The target was a DUF2325 domain-containing protein from Lachnospiraceae, possibly just one domain of the full protein.

Target sequence: MSVVIVGGHDRMVSQYKKICKEHKCKVKVFTQMRADFCNQIGKPDAVILFTNTVSHKMVRCAVAEAEKNDAEIIRSHTSSQAALNKILSQICA

Starting design, a 94-residue minibinder: GNYVELEFIAEGFSEEEAREIEEALRPLIEELREKARRKGVKKIRIGVEDGVVFVDLMGMISQYFPAEELTRKNPEKAIRLIEELIREMIRDLQ

Predicted complex (target, then binder):
Amino acid sequence: MSVVIVGGHDRMVSQYKKICKEHKCKVKVFTQMRADFCNQIGKPDAVILFTNTVSHKMVRCAVAEAEKNDAEIIRSHTSSQAALNKILSQICA
Amino acid sequence: GNYVELEFIAEGFSEEEAREIEEALRPLIEELREKARRKGVKKIRIGVEDGVVFVDLMGMISQYFPAEELTRKNPEKAIRLIEELIREMIRDLQ
């Protein structure tokens, strides 16, 4: 299963990696956005949006790309280790 | 010179095995480093750490997946898995 995470904080990447290991998911994380990041989302099974850390324009772009590729979209207002663990438990089970 | 710092990690492998893995991947690592440099990335971390294969363009994008098989010290498997991530990242940066 492949997952794209949009948002979060650079300091959290090591913690996201540990959670990925626990859930056996392939993960790509965009923690700082560049103008053309949506082209880099690809065709994951799911896109997780940490809306507390990204702009409205970034959210719209990521949602449009996920819908185009039929990826599941999960929004979270928090980007904590606990939030990610809960989301992945629901989609990787 | 080289503006992009590279850190290669081969946890669970001997020093000799780590060198073999890095050397086998060197052409791809240098290609990735140049593309990352053009995007303003200052540091790249690549390899295997705590049973996870990863490529981390610091401050931009990280990609990783669990690969418990690498804890069995299989350099050839490590090369293939890391190579696949590097090639995916190179495509992402085009």

Every structure and binding effect described here was predicted by computation, and none was measured.

The site centred on a target strand running from Lys26 to Phe30. On one side lay a helix carrying Tyr16, Lys17, Cys20 and Lys21, and past the strand's end came a loop with Thr31, Gln32 and Arg34. The binder's fourth strand paired with the target strand, its Ser62 and Tyr64 making backbone hydrogen bonds to target Val29 and Val27, respectively. Around this pairing, acidic binder residues met the target's lysines.

## Round 1: I61F

Binder Ile61, on the fourth strand, rested against target Lys28 and Phe30 and was changed to phenylalanine. In the I61F variant, predicted recognition of the target was poorer. No reliable bound arrangement emerged, so there were no new contacts to inspect. The ring may have fitted badly in a space suited to a branched aliphatic side chain. The starting design remained the running best.

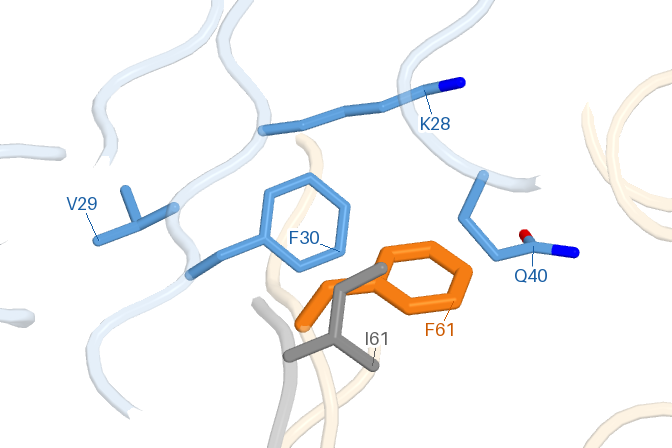
I61F with target Lys28, Val29, Phe30 and Gln40, showing the old side chain in gray, the new one in orange and target residues in blue. Throughout, dashed lines are the polar contacts of just the one model drawn; the description keeps to bonds found in a majority of the models.

## Round 2: G59D

Binder Gly59, a loop residue that only grazed target Asp10 and Gln32, became aspartate. The way I saw it, G59D was a loss for predicted binding, and it was dropped. The variant could not be placed with confidence. Repulsion from target Asp10 was one possible cause, and the loss of glycine's backbone freedom was another.

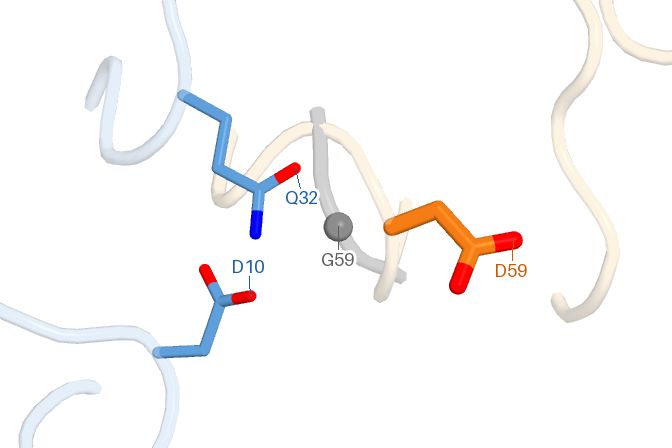
G59D, overlaid on the earlier design's pose, with target Asp10 and Gln32.

## Round 3: Q63E

Glutamate replaced binder Gln63, which lay on the fourth strand in faint contact with target Lys26, Val27 and Lys28. Expected effect on affinity, Q63E: detrimental. The complex was uncertain, and the mutation was not kept. Since the two side chains are similar in shape, the added charge was the likelier culprit, despite the nearby lysines.

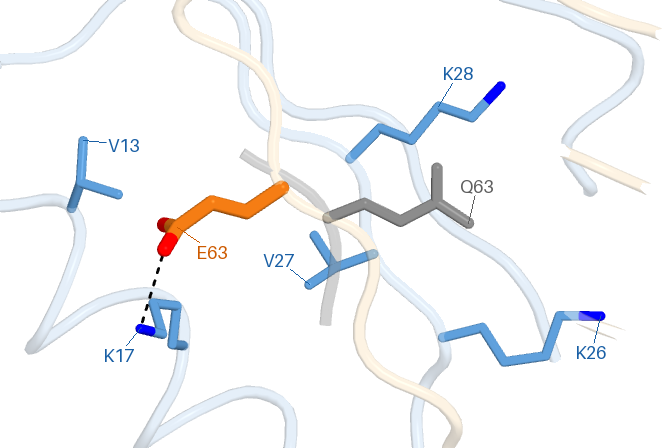
Q63E with target Lys26, Val27 and Lys28, along with Val13 and Lys17.

## Round 4: D92E

Binder Asp92, on the third helix, formed a salt bridge with target Lys28 and a backbone hydrogen bond with target Gln40. Glutamate kept the charge and added a methylene. D92E vs. the running best: predicted weaker, so aspartate stayed. No dependable pose was found. I suspected that the carboxylate's position mattered as well as its charge.

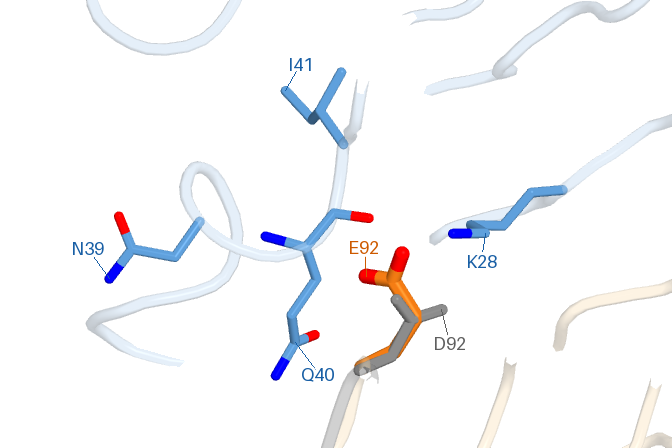
D92E, superimposed on the earlier pose, with target Lys28, Asn39, Gln40 and Ile41.

## Round 5: G59N

Binder Gly59, at the fringe of target Asp10 and Gln32, was changed to neutral asparagine. Note re G59N: it weakened computed affinity for the target and was set aside. Its binding geometry was unresolved. Charge repulsion could not explain both this result and G59D, which suggested that the loop needed glycine's flexibility or small size.

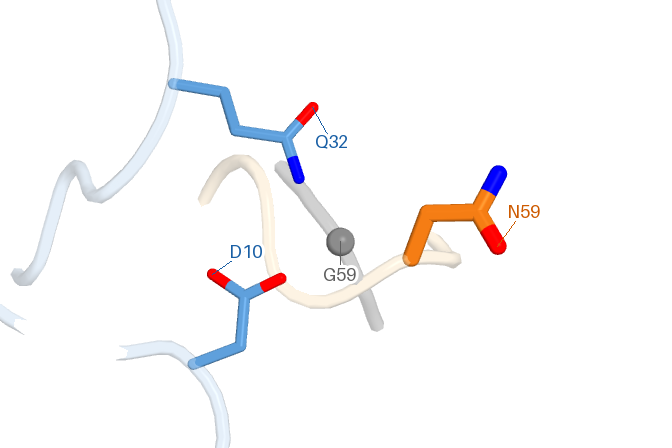
G59N with target Asp10 and Gln32.

## Round 6: E49Y

Binder Glu49, a loop residue salt-bridged to target Lys17, became tyrosine. Versus the running best, E49Y was predicted to bind worse. The model gave no trustworthy placement, but a neutral phenol cannot form that ion pair, and its loss was a plausible cause. The starting design was still the running best.

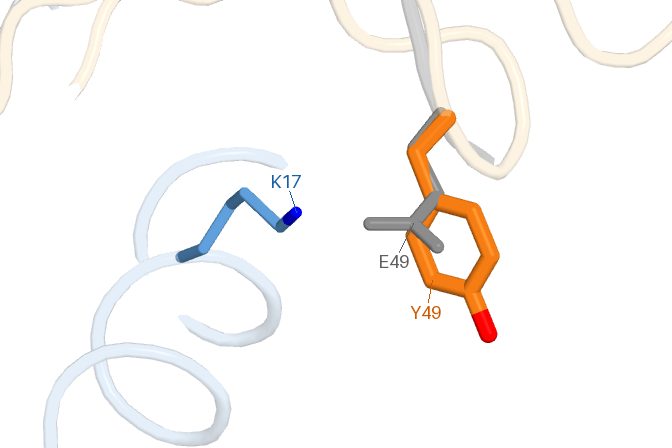
E49Y, laid over the earlier pose, with target Lys17.

## Round 7: F54I

Binder Phe54, on the third strand, lay against target Lys17 and was changed to the smaller isoleucine. In the F54I variant, predicted recognition of the target was better.

Ile54 still touched Lys17. Elsewhere, binder Pro66 gained contact with target Cys25 and binder Glu68 formed a salt bridge with target Lys21, while binder Tyr64 lost contact with target Cys20. Isoleucine is well suited to strands and can cover the hydrocarbon stem of a lysine with less bulk than a ring, which may have let the neighbouring interface settle differently. F54I became the running best.

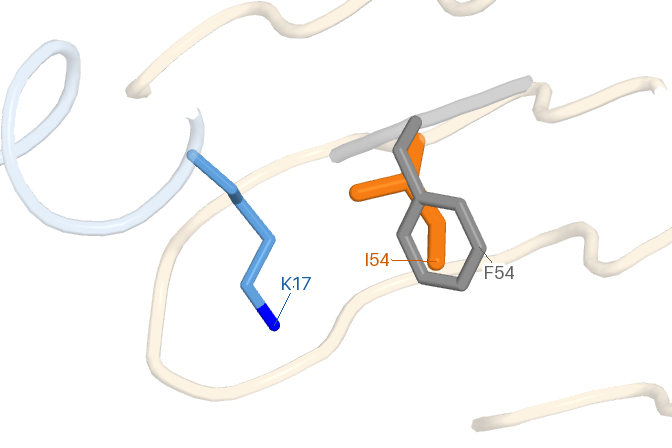
F54I with target Lys17.

## Round 8: Q63E

In the F54I background, binder Gln63 leaned on target Lys28, and it was again changed to glutamate. As I read the prediction, Q63E was a large loss for binding, and glutamine stayed. No convincing complex resulted. Binder Glu88 and Asp92 already paired with Lys28, so another carboxylate might have crowded like charges together.

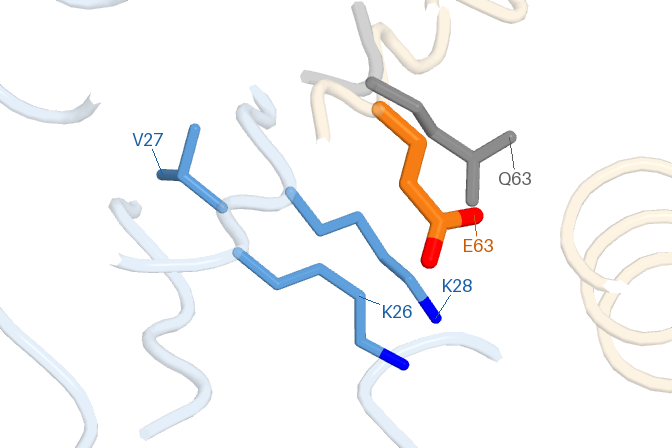
Q63E with target Lys26, Val27 and Lys28.

## Round 9: Y64W

Tryptophan replaced binder Tyr64 on the fourth strand. The tyrosine had touched target Val13, Lys17, Val27 and Val29, hydrogen-bonded to the backbone of Val13, and paired its own backbone with that of Val27. Expected effect on affinity, Y64W: detrimental. The pose was uncertain, and the mutation was discarded. The broader indole, which has no hydroxyl, may have fitted poorly between the target's helix and strand.

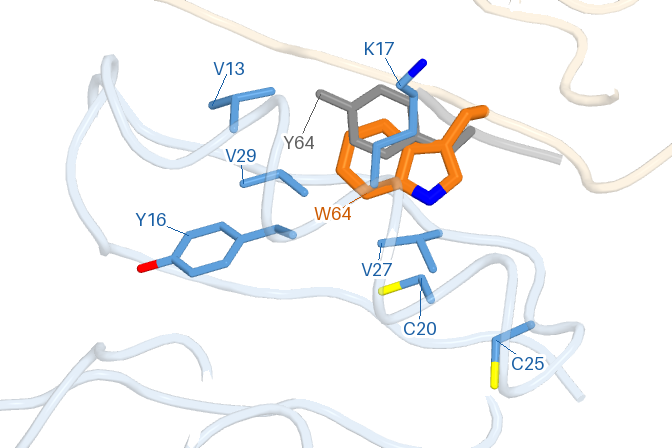
Y64W with target residues including Val13, Tyr16, Lys17, Cys20, Val27 and Val29.

## Round 10: I61R

Binder Ile61, seated on target Lys28 and Phe30, became arginine. I61R vs. the running best: far weaker in the model, and not retained. Its contacts could not be established. Arginine would put a long, positive side chain beside Lys28 and give up compact nonpolar contact with Phe30, either of which could have hurt.

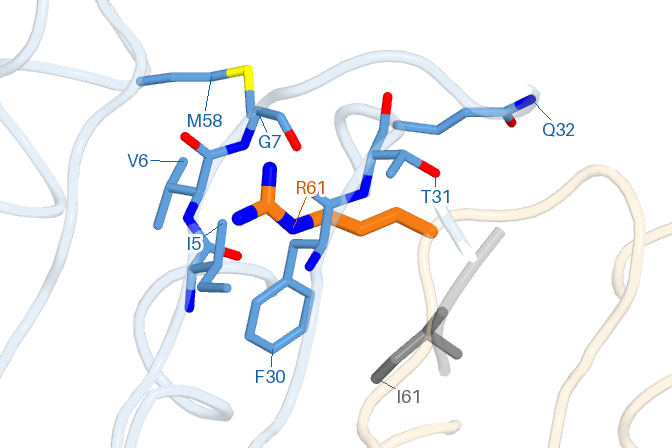
I61R, overlaid on the earlier pose, with target residues including Phe30, Thr31 and Gln32.

## Round 11: I61T

Threonine was next in place of binder Ile61, offering target Lys28 and Phe30 a smaller, more polar side chain with the same beta branching. Note re I61T: it greatly weakened predicted affinity for the target, so isoleucine stayed. The binder found no well-defined position. Branching alone was apparently insufficient without isoleucine's hydrophobic surface.

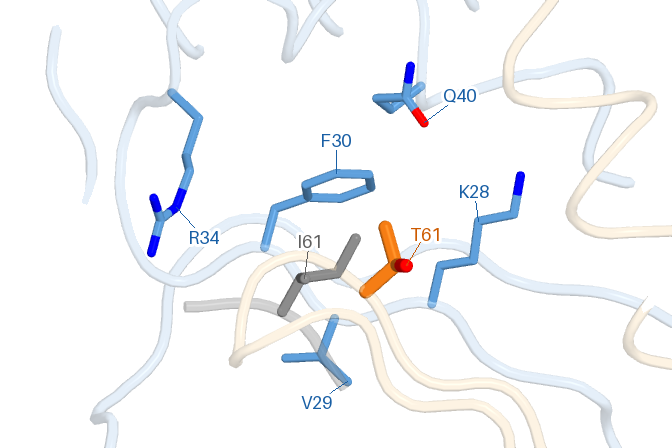
I61T with target Lys28, Val29, Phe30, Arg34 and Gln40.

## Round 12: E88Q

Binder Glu88, on the third helix, formed salt bridges with target Lys26 and Lys28 and was changed to its neutral amide. Versus the running best, E88Q was expected to bind far worse, and it was dropped. There was no reliable structure to examine. Because glutamine preserves the length, the result pointed to a need for negative charge opposite these lysines.

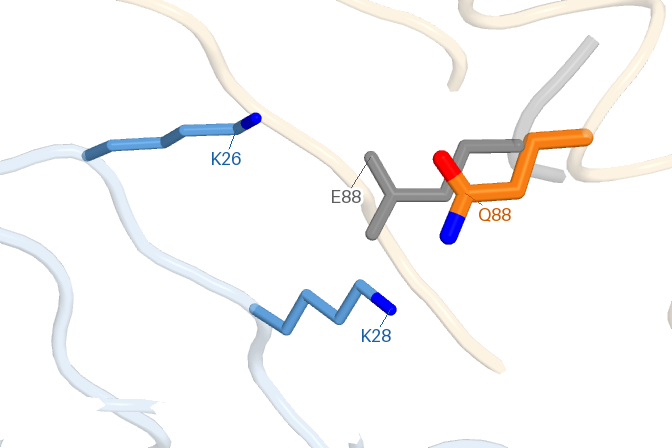
E88Q with target Lys26 and Lys28.

## Round 13: D92Q

Binder Asp92, partner to target Lys28 and Gln40, became glutamine. In the D92Q variant, computed recognition of the target was much poorer, and no credible pose emerged. Glutamine both removes the charge and lengthens the side chain. Taken with D92E, this suggested a preference for a short acid. The F54I design remained the running best.

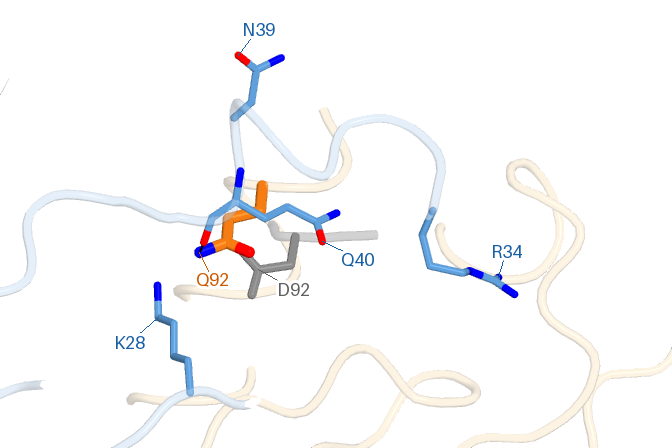
D92Q with target Lys28, Arg34, Asn39 and Gln40.

## Round 14: F65W

Binder Phe65, on the fourth strand, lay against target Lys26 and was enlarged to tryptophan. The way I saw it, F65W was a gain for predicted binding.

Trp65 kept the contact with Lys26. Binder Tyr64 lost its packing against target Val27, and binder Lys39 came close to the like-charged target Arg34, neither of which explained the gain. Possibly the larger aromatic face covered the lysine side chain better. F65W was carried forward with F54I.

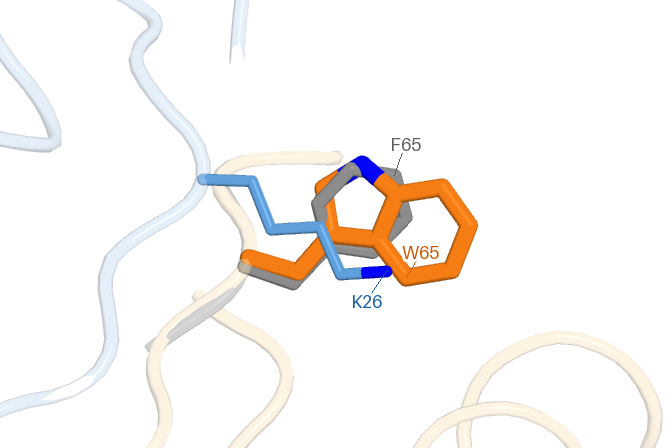
F65W with target Lys26.

## Round 15: M60Y

Tyrosine replaced binder Met60, a fourth-strand residue that touched target Arg34 and paired backbone to backbone with target Thr31. Expected effect on affinity, M60Y: beneficial.

Tyr60 kept those interactions and added hydrogen bonding to target Gln40, along with further backbone hydrogen bonding to Thr31. Binder Lys39 no longer crowded Arg34, although the salt bridge from binder Glu68 to target Lys21 was lost. A ring with a polar tip probably suited this spot because it could both lie against the arginine and reach a hydrogen-bond partner. M60Y joined the running best.

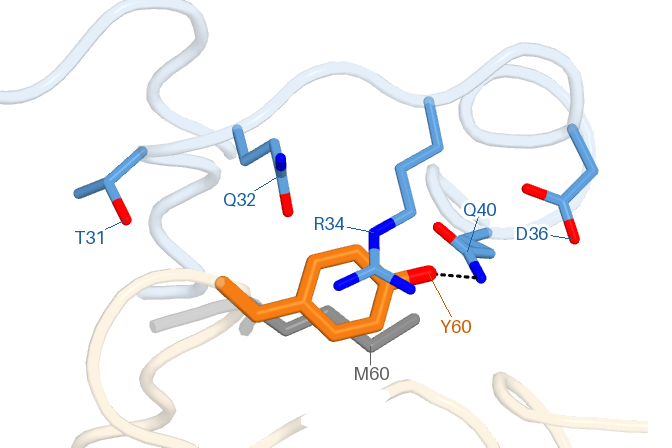
M60Y with target Thr31, Gln32, Arg34, Asp36 and Gln40.

## Round 16: I61F

Now next to Tyr60, binder Ile61 still contacted target Lys28 and Phe30, and phenylalanine was tried again. I61F vs. the running best: predicted much weaker, and not kept. Again the placement was unreliable. With aromatic, charged and small polar replacements all disfavored, the position seemed to depend on both the shape and the nonpolar character of isoleucine.

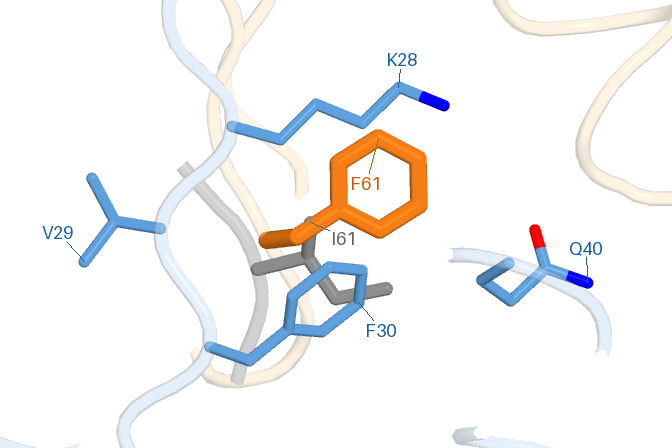
I61F with target Lys28, Val29, Phe30 and Gln40.

## Round 17: Q63E

Binder Gln63, still resting on target Lys28, was changed to glutamate in the updated background. Note re Q63E: it sharply weakened modelled affinity for the target and was rejected.

This time the contacts could be read. Glu63 touched Lys28 without forming a salt bridge, and binder Glu68 regained its bridge to target Lys21. These contacts did not account for the loss. An acid left unpaired near the binder's other carboxylates was a possible explanation in every background tested.

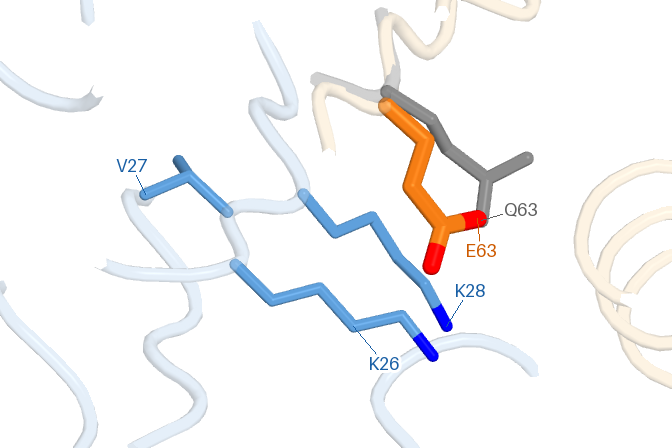
Q63E with target Lys26, Val27 and Lys28.

## The resulting design

The best design overall came from round 15 and carried F54I, M60Y and F65W. It was predicted to bind far better than the start, with a confidently modelled interface.

Final sequence: GNYVELEFIAEGFSEEEAREIEEALRPLIEELREKARRKGVKKIRIGVEDGVVIVDLMGYISQYWPAEELTRKNPEKAIRLIEELIREMIRDLQ

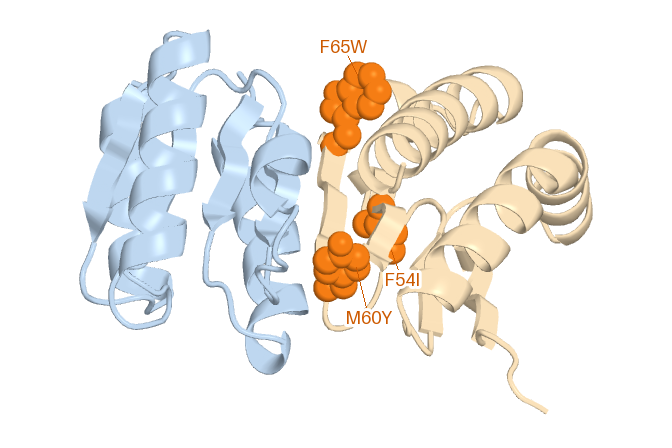
The whole final complex, with the target in pale blue, the binder in pale orange and the mutated side chains Ile54, Tyr60 and Trp65 as orange spheres.

## What the target wanted

The predictions favored a binder strand paired along the target's, with backbone hydrogen bonds from binder positions 60, 62 and 64 to target Thr31, Val29 and Val27. Along that strand they preferred tyrosine at 60 for target Arg34 and Gln40, isoleucine at 61 for Lys28 and Phe30, neutral glutamine at 63, tyrosine at 64 between the target's helix and strand, and tryptophan at 65 against Lys26. On the binder's third strand, isoleucine at 54 was preferred to phenylalanine against target Lys17.

Around this core, they favored acids placed to form salt bridges: binder Glu49 with target Lys17, Glu88 with target Lys26 and Lys28, and the short Asp92 with target Lys28. They disfavored removing those charges, lengthening binder residue 92, replacing Gly59 with aspartate or asparagine, putting phenylalanine, arginine or threonine at 61, and enlarging 64 to tryptophan. Although the site was rich in lysine, added negative charge was predicted to hurt at both 59 and 63.